Designing a small protein to bind CheX

CheX is a bacterial protein involved in chemotaxis, the process by which cells steer along chemical gradients. Here it is the target for a minibinder of 94 residues.

The target sequence: MTGHEHDLKTKSPTLQALLRSLSKLRFENISGRTVDLVKDHPNPDDFVYGSHQTVIQIASKDLRITFKSHFTVSNTQTLLKKKLVKGALKPLYDLFMEYSNLVAGGVSQQLHASDIVSGISLPMATSGFDELIASDVLRSTSYFDYWMICGEGFCFTCTAMVDILEGAKVENLTFTNEEETEDGGLEFL

The starting binder: GRRKRTRRIDGRVYVLIIQDVDTDDVAAIREKALEEAKKAIDEARDDDDDDDIVVFVIFIYSDDDDDDFDETYHAYKVHANEDGISMTPLKFLN

Structure prediction before any mutation:
């Protein structure tokens, strides 16, 4: 599979930029932390896996976006007020599921501003190890992006998989910048 | 513990092995990963001699000392086909 025909940036650079920007800004909002790096991983062999993942979908008539966060306890537990008890992951799962809701809500809001009515699934938390098999299996009908969100004391991977149905008008999407607030914000270029 | 799953997708057999280990010695872990993968390959080939087989071996190391709960992951992709066996370490967030 060549990189360009299934690269989300090639199909919709505006949607790719929205997803990356929202992933950063919503994380800063929920965590109170500063994201130092949104790292582009253009080489598929540089994908950095997590032991856990959250999954949420945003869907309209013609467009489906699957947003995932891939994380480990060791790289994200500093985000919690209390240390985790071994085997008790609920506080970390709750954080990433709420984060997923905030990202998906932002995406849906921007789709609505472009007259695209969308709905949002409930977030799910599950094992990240199944992604190893999934990354080896070819996906010929989807547009894909992945990046890392890193700051002081934390790092995790985000992925977006976008299914665009035939006839969907997504090439002309424009998204407005949200003004930054004191509690966090959104900036688009 | 130890968990093992096997799936067949498009003529390739995938085996996923997840196992706790009590060492963080990378050289020992790499040798153990190859040993586990070879066993899984042999088992898969007893069922079908010509399969293209990929084994993912994930070792989980947990330092149970004192106040910290940390898990470290060491993972390998081992690919076996008619040309031989190759092994590649995988990057995990550690």
């Amino acid at each position: 599979m060549t990189g360009h025909e299934h690269d989300l940036k090639t199909k919709s650079p505006t949607l790719q930029a929205l997803l990356r920007s929202l992933s950063k800004l919503r994380f800063e909002n929920i965590s109170g932390r500063t994201v130092d790096l949104v790292k582009d991983h253009p080489n598929p062999d540089d994908f950095v896996y997590g032991s856990h993942q959250t999954v949420i979908q945003i869907a309209s008539k013609d467009l489906r976006i699957t947003f995932k966060s891939h994380f480990t306890v060791s790289n994200t537990q500093t985000l919690l007020k209390k240390k985790l008890v071994k085997g008790a992951l609920k506080p970390l799962y709750d954080l990433f599921m709420e984060y997923s809701n905030l990202v998906a809500g932002g995406v849906s809001q921007q789709l609505h501003a472009s007259d695209i009515v969308s709905g949002i699934s409930l977030p799910m938390a599950t094992s990240g190890f199944d992604e190893l098999i999934a990354s080896d299996v070819l996906r010929s009908t989807s547009y894909f992006d992945y990046w890392m969100i890193c700051g002081e004391g934390f790092c995790f991977t985000c992925t977006a998989m976008v299914d665009i149905l035939e006839g969907a008008k997504v090439e002309n999407l424009t998204f407005t910048n949200e003004e930054e607030t004191e509690d966090g914000g959104l900036e688009f270029l | 513990g130890r968990r093992k799953r096997t799936r067949r997708i498009d003529g390739r057999v995938y085996v996923l092995i997840i196992q706790d280990v009590d060492t963080d010695d990378v050289a020992a872990i790499r040798e153990k990963a190859l040993e586990e993968a070879k066993k899984a390959i042999d088992e898969a080939r007893d069922d079908d001699d010509d399969d293209d087989i990929v084994v993912f071996v994930i070792f989980i190391y947990s330092d149970d000392d004192d106040d910290d709960f940390d898990e470290t992951y060491h993972a390998y992709k081992v690919h076996a086909n008619e040309d031989g066996i190759s092994m590649t370490p995988l990057k995990f967030l550690n």

The site on CheX includes a helical stretch carrying F129, D130, L132, I133 and D136, with V137 just beyond. The binder's strands lie against it, while the binder's tail runs along the target's V48 and Y49 loop. Another binder loop reaches toward the target's V73 and K86.

All structures and binding effects here are computed, and none has been measured. Each candidate is made from the best design so far and compared with it.

Scoring I58V suggests better binding to the target. The isoleucine, on the binder's third strand, touches the target's F129 and L132, while valine keeps only F129. Valine is a carbon smaller and still suits a strand, so it may fit more comfortably, though the contacts alone don't explain the gain. I58V is carried forward.

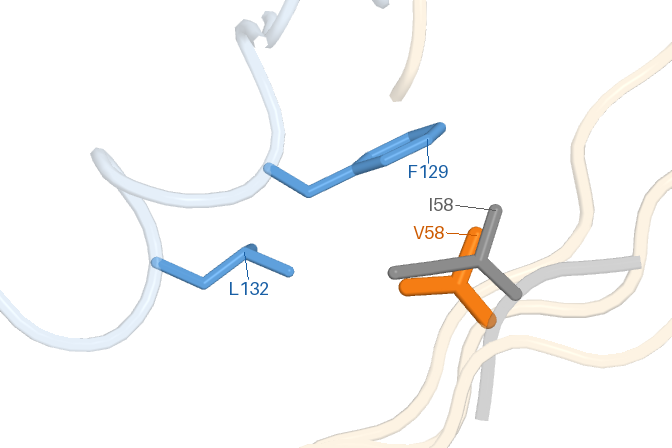
I58V beside the target's F129 and L132, with the old side chain in gray, the new one in orange and target residues in blue. Dashes in these pictures mark polar contacts in a single prediction; the text follows the consensus of the predictions, so the two can differ.

The thing to know about D65E, D68Y and F92H together is that they are predicted to weaken the interaction greatly. In the binder's tail, F92 rests against the target's Y49, G50 and F129, whereas the more polar histidine only grazes residues 46 to 49. Its neighbor K91 loses a backbone hydrogen bond to Y49. Tyrosine at loop position 68 trades a salt bridge with the target's K86 for contact with K83, and position 65 makes no lasting contact either way. The damage could come from the tail, the loop or both.

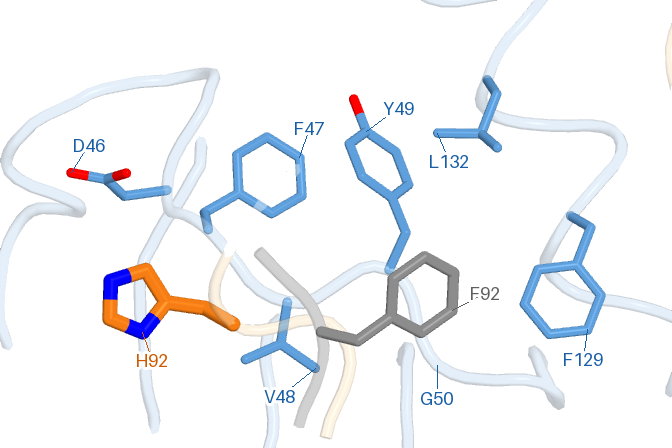
F92H with the target's D46 to G50, F129 and L132.

Change: D68E, F69L and L93H. Predicted effect on the binder's hold on the target: much looser. The tail's L93 nestles among the target's V48, F71, T72, C155 and F156. Histidine gives up that largely oily setting and keeps just a backbone hydrogen bond, now to V48 instead of Y49. In the loop, E68 loses the salt bridge to the target's K86, and L69 retains only V73 from the patch that phenylalanine covers.

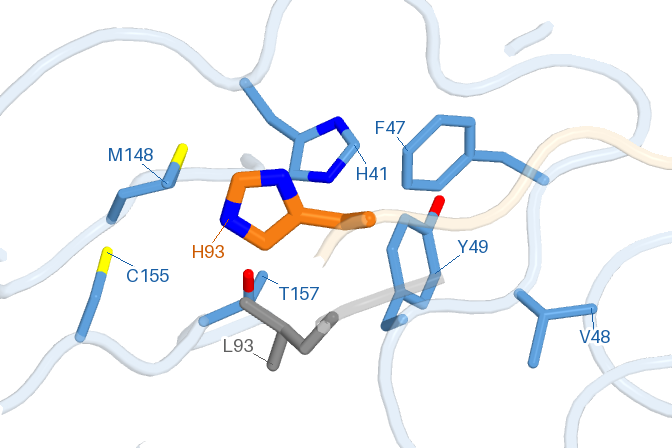
L93H among target residues including V48, Y49, M148 and C155.

Scoring R5Y, F69I and F92T suggests far poorer binding. Uncharged tyrosine cannot keep the salt bridge from R5, on the binder's first strand, to the target's D130. The small threonine at 92 loses F129 and only brushes V48 and Y49. Isoleucine preserves most of the contacts at 69, so the other two mutations are the likelier culprits.

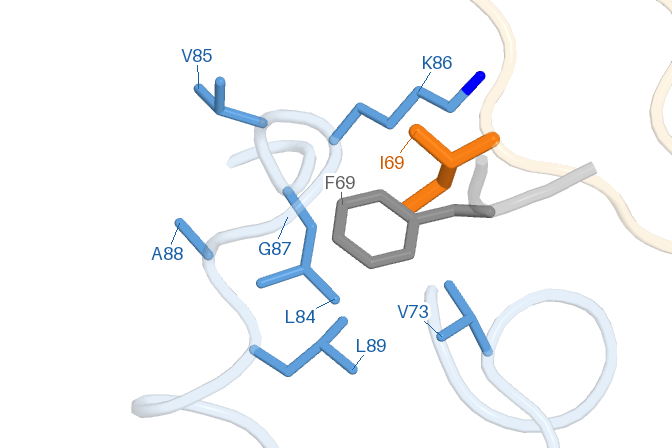
F69I beside the target's V73 and L84 to L89.

The combination of R7K, F56L and F92Q is expected to weaken the interaction severely, and the binder can no longer be placed reliably. Beforehand, R7 only skims the target's I133, while F56 on the third strand covers L132 and I133. Removing the aromatic rings at both 56 and 92 plausibly costs too much hydrophobic contact, but their shares can't be separated.

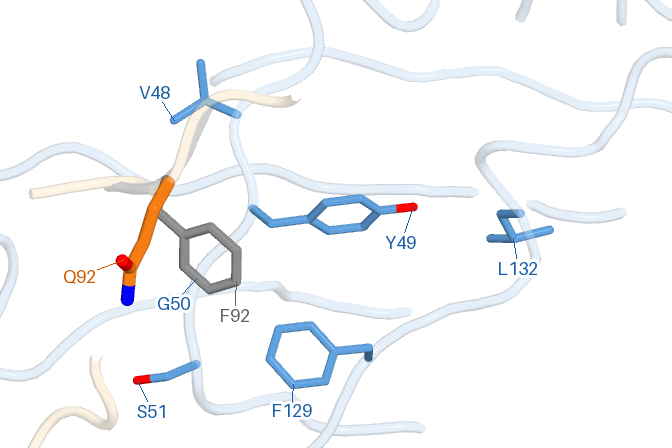
F92Q with the target's V48 to S51, F129 and L132.

Change: I9V. Predicted effect on the hold: much looser, with no dependable bound arrangement. I9, on the binder's first strand, leans on the target's V137. Valine may be too short to reach, although that is a modest explanation for so large a drop. The same trim that helps at 58 is costly here.

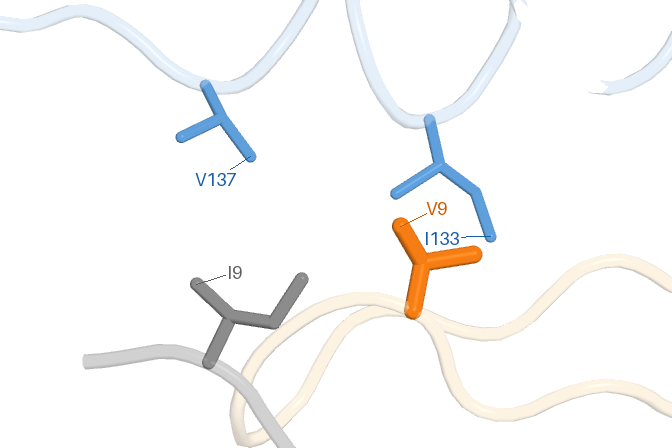
I9V near the target's I133 and V137, with the variant overlaid on the earlier design's pose.

Scoring D65P, F69A and L90I suggests better binding. P65 gains a backbone hydrogen bond to the target's K86, where aspartate has no regular contact. Alanine at 69 keeps only V73, but the loop around it engages more: the binder's D68 now touches V73 and hydrogen bonds to the backbone of G87, and its E71 forms a salt bridge with K86. Near the tail, I90 adds the target's L132 to its contact with Y49. A stiffening proline and a less bulky 69 may let the loop settle closer, though no mutation can be credited alone. All three join I58V in the best design so far.

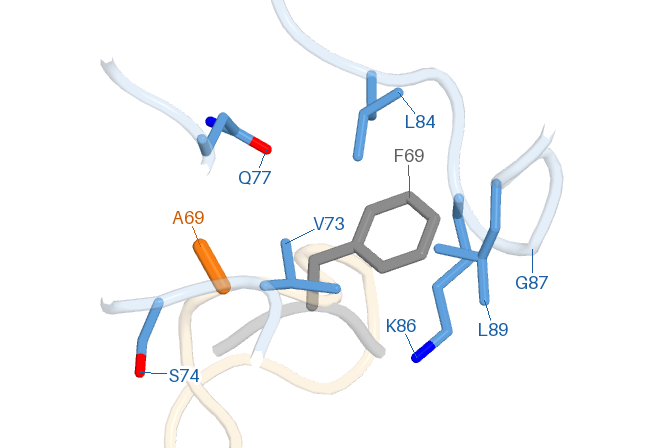
F69A with target residues including V73, L84, K86 and L89.

The thing to know about D68E alone is that it weakens the modelled interaction. Glutamate keeps the salt bridge to the target's K86, the hydrogen bond to G87 and the contacts with V73 and L89. Elsewhere, the binder's F92 loses L132 and its R7 gains a salt bridge with D130. The longer side chain may nudge the binder, but the local contacts offer no clear reason.

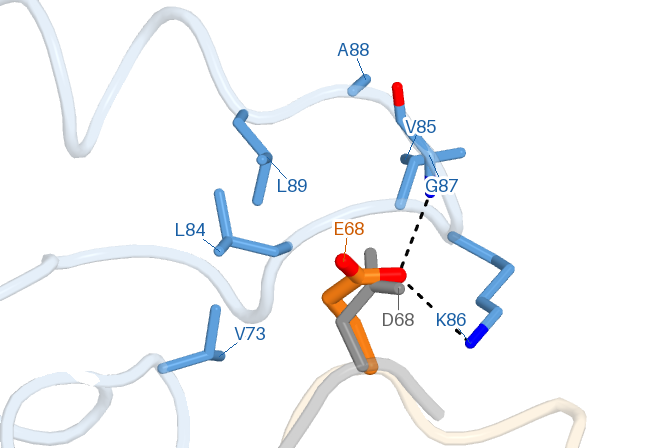
D68E beside the target's V73 and L84 to L89.

Change: Y14H. Expected effect on the hold: far looser, leaving the binder's position uncertain. Y14, on the second strand, lies against the target's I133, D136 and V137 and hydrogen bonds to D136. Histidine is shorter and more polar, and probably cannot do both jobs.

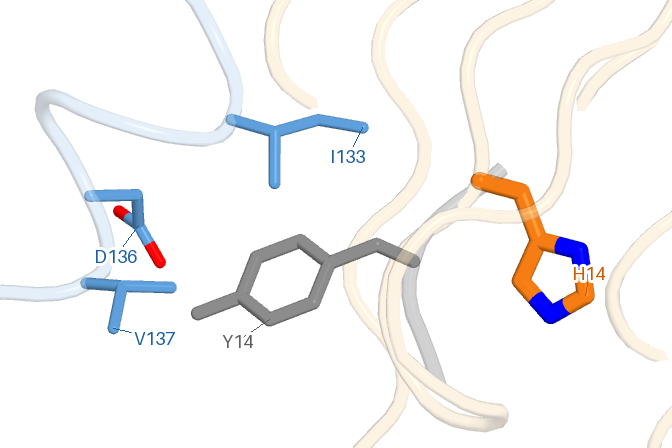
Y14H by the target's I133, D136 and V137, with the variant overlaid on the earlier design's pose.

Scoring R12H suggests poorer binding. R12, also on the second strand, forms a salt bridge with the target's D136, which the shorter, mostly neutral histidine does not replace. The strands appear to shift: the binder's V15 and I17 pick up I133 and F129, while R5, I9 and Y14 lose D130, V137 and I133 respectively.

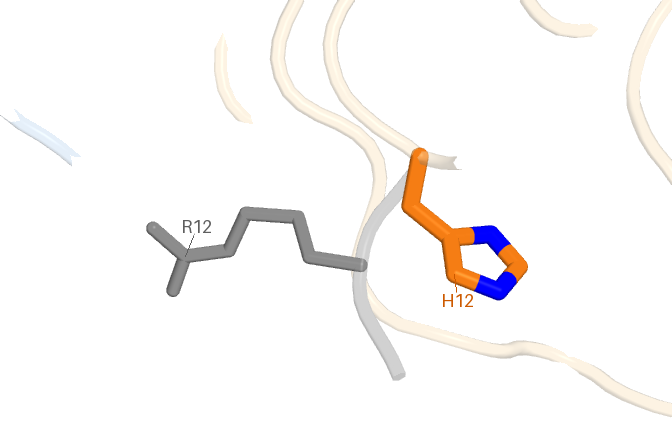
R12H with the old binder overlaid on the new pose, and no target residue near enough to draw.

N94H is predicted to weaken the interaction sharply, with no trustworthy placement for the binder. This last residue of the tail has only glancing contact with the target's S74 and N75. A ring might be awkward there, but such slight contacts don't account for the result.

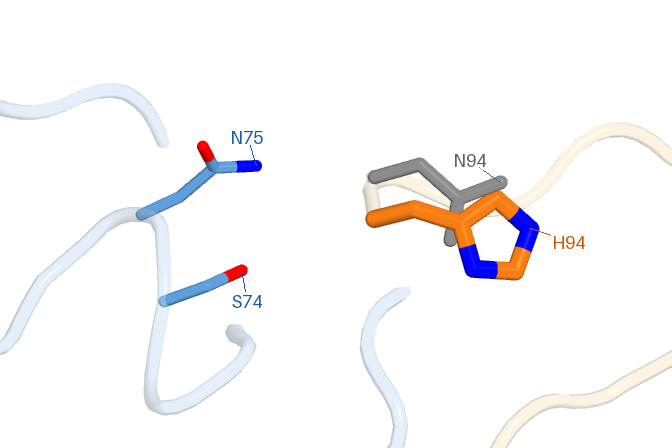
N94H next to the target's S74 and N75.

Change: R5K, D68E and T88R. Computed effect on the hold: much looser. Lysine keeps the charge at 5 but not the salt bridge to the target's D130, perhaps for lack of reach. The binder's I9 and R12 also lose V137 and D136. E68 keeps the aspartate's contacts, though it is unfavorable on its own. On the fifth strand, R88 gains a salt bridge to the target's D45 where threonine has no regular partner, which evidently doesn't compensate.

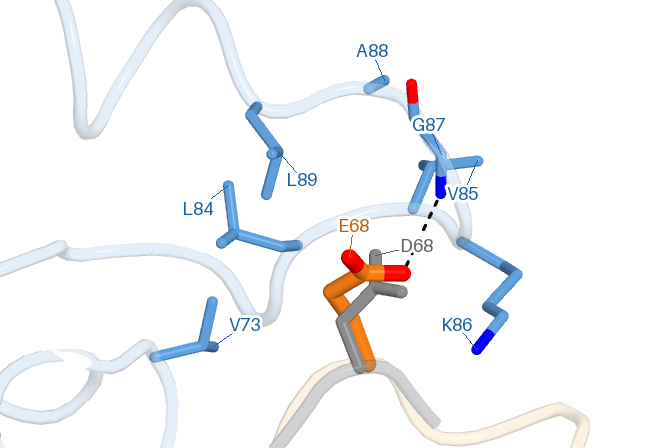
D68E with the target's V73 and L84 to L89.

Scoring Y14S suggests far poorer binding. Serine keeps a hydroxyl but none of tyrosine's contacts, and the binder's R5, I9 and R12 lose their partners too. The hydroxyl seems to need the ring to carry it out to the target's D136.

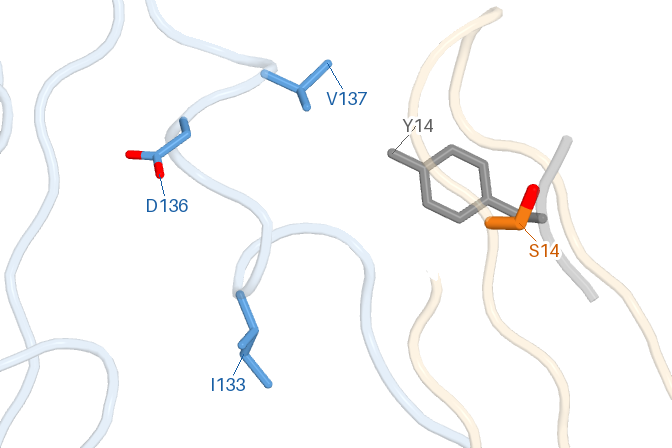
Y14S facing the target's I133, D136 and V137.

The thing to know about V13R, Y14F and A75T is that together they greatly weaken the predicted interaction. Phenylalanine still touches the target's I133 and D136, but loses V137 and the hydrogen bond. Position 13 stays out of contact, while T75, on the fourth strand, newly reaches the target's L132. The result fits a need for both ring and hydroxyl at 14, although the other mutations may contribute.

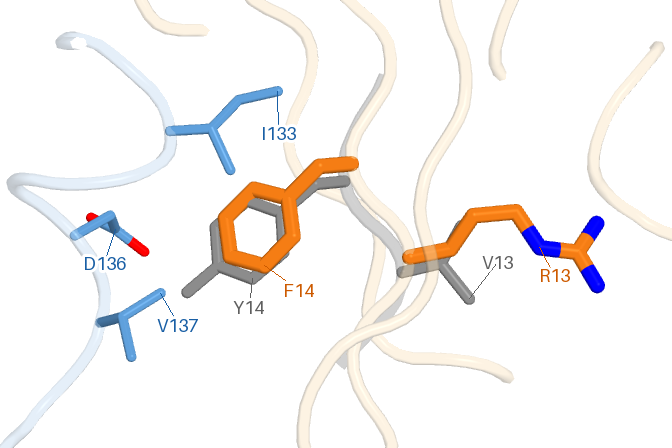
Y14F and V13R near the target's I133, D136 and V137.

Change: A69L, K91R and L93E. Predicted effect on the hold: far looser, with the bound position unresolved. Before the change, the binder's A69 touches V73, and its K91 pairs with the target's D46 and lies along V48 and Y49. Putting a charge in L93's hydrophobic niche is the most obvious suspect, but it isn't tested alone.

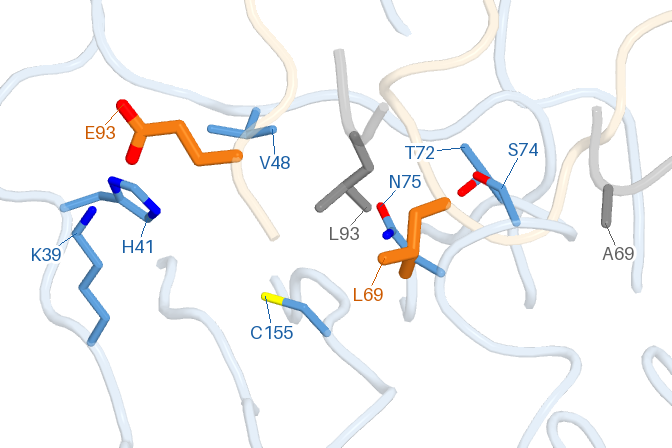
L93E and A69L with target residues including V48, T72 and C155, the variant overlaid on the earlier design's pose.

Scoring L16G suggests much poorer binding. L16, on the second strand, sits against the target's F129, and glycine has no side chain to do so. Its flexibility may also unsettle the strand.

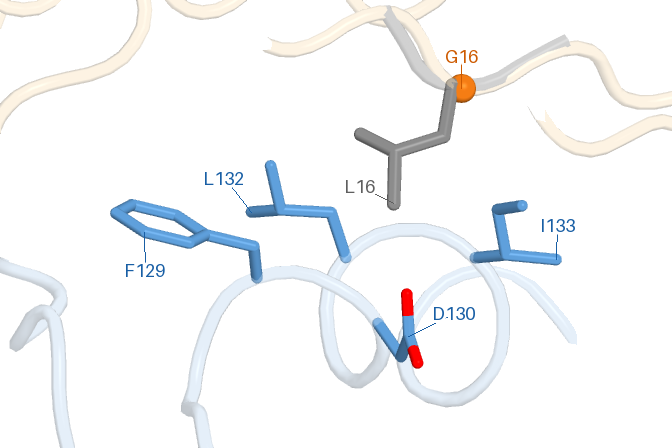
L16G beside the target's F129, D130, L132 and I133.

The best design overall carries I58V, D65P, F69A and L90I. It is predicted to bind far better than the start, and its interface is modelled with confidence.

The final sequence: GRRKRTRRIDGRVYVLIIQDVDTDDVAAIREKALEEAKKAIDEARDDDDDDDIVVFVVFIYSDDPDDDADETYHAYKVHANEDGISMTPIKFLN

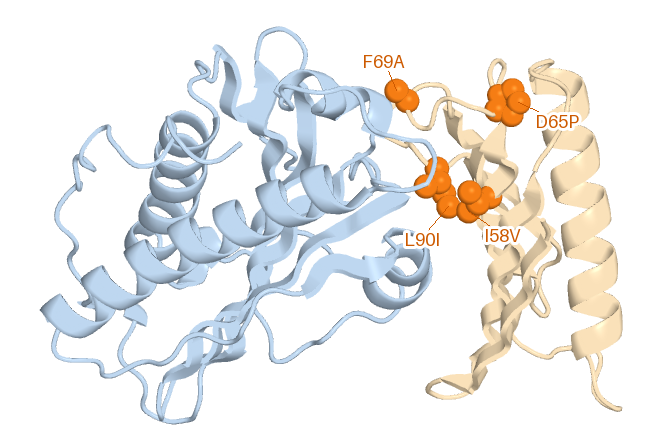
The final complex, with the target in pale blue, the binder in pale orange and the changed side chains as orange spheres.

The predictions favor a binder that covers the target's F129, L132, I133 and V137 with hydrophobic side chains: I9, L16, I18, F56, V58 and I60. They favor tyrosine at 14, whose ring and hydroxyl both engage, and long positive side chains at the edge, with R5 facing D130 and R12 and K77 facing D136.

In the tail, the preferred arrangement is I90, an aromatic F92 and an aliphatic L93, with backbone hydrogen bonds from 91 and 93 to the target's Y49. In the loop, it is P65 and A69 in combination, with the acidic D68 and E71 meeting the target's K86. The predictions argue against shortening 9, 12, 14 or 16, lengthening D68 or putting histidine at 94. Polar residues at 92 and 93 also look best avoided, though they are only tried alongside other mutations.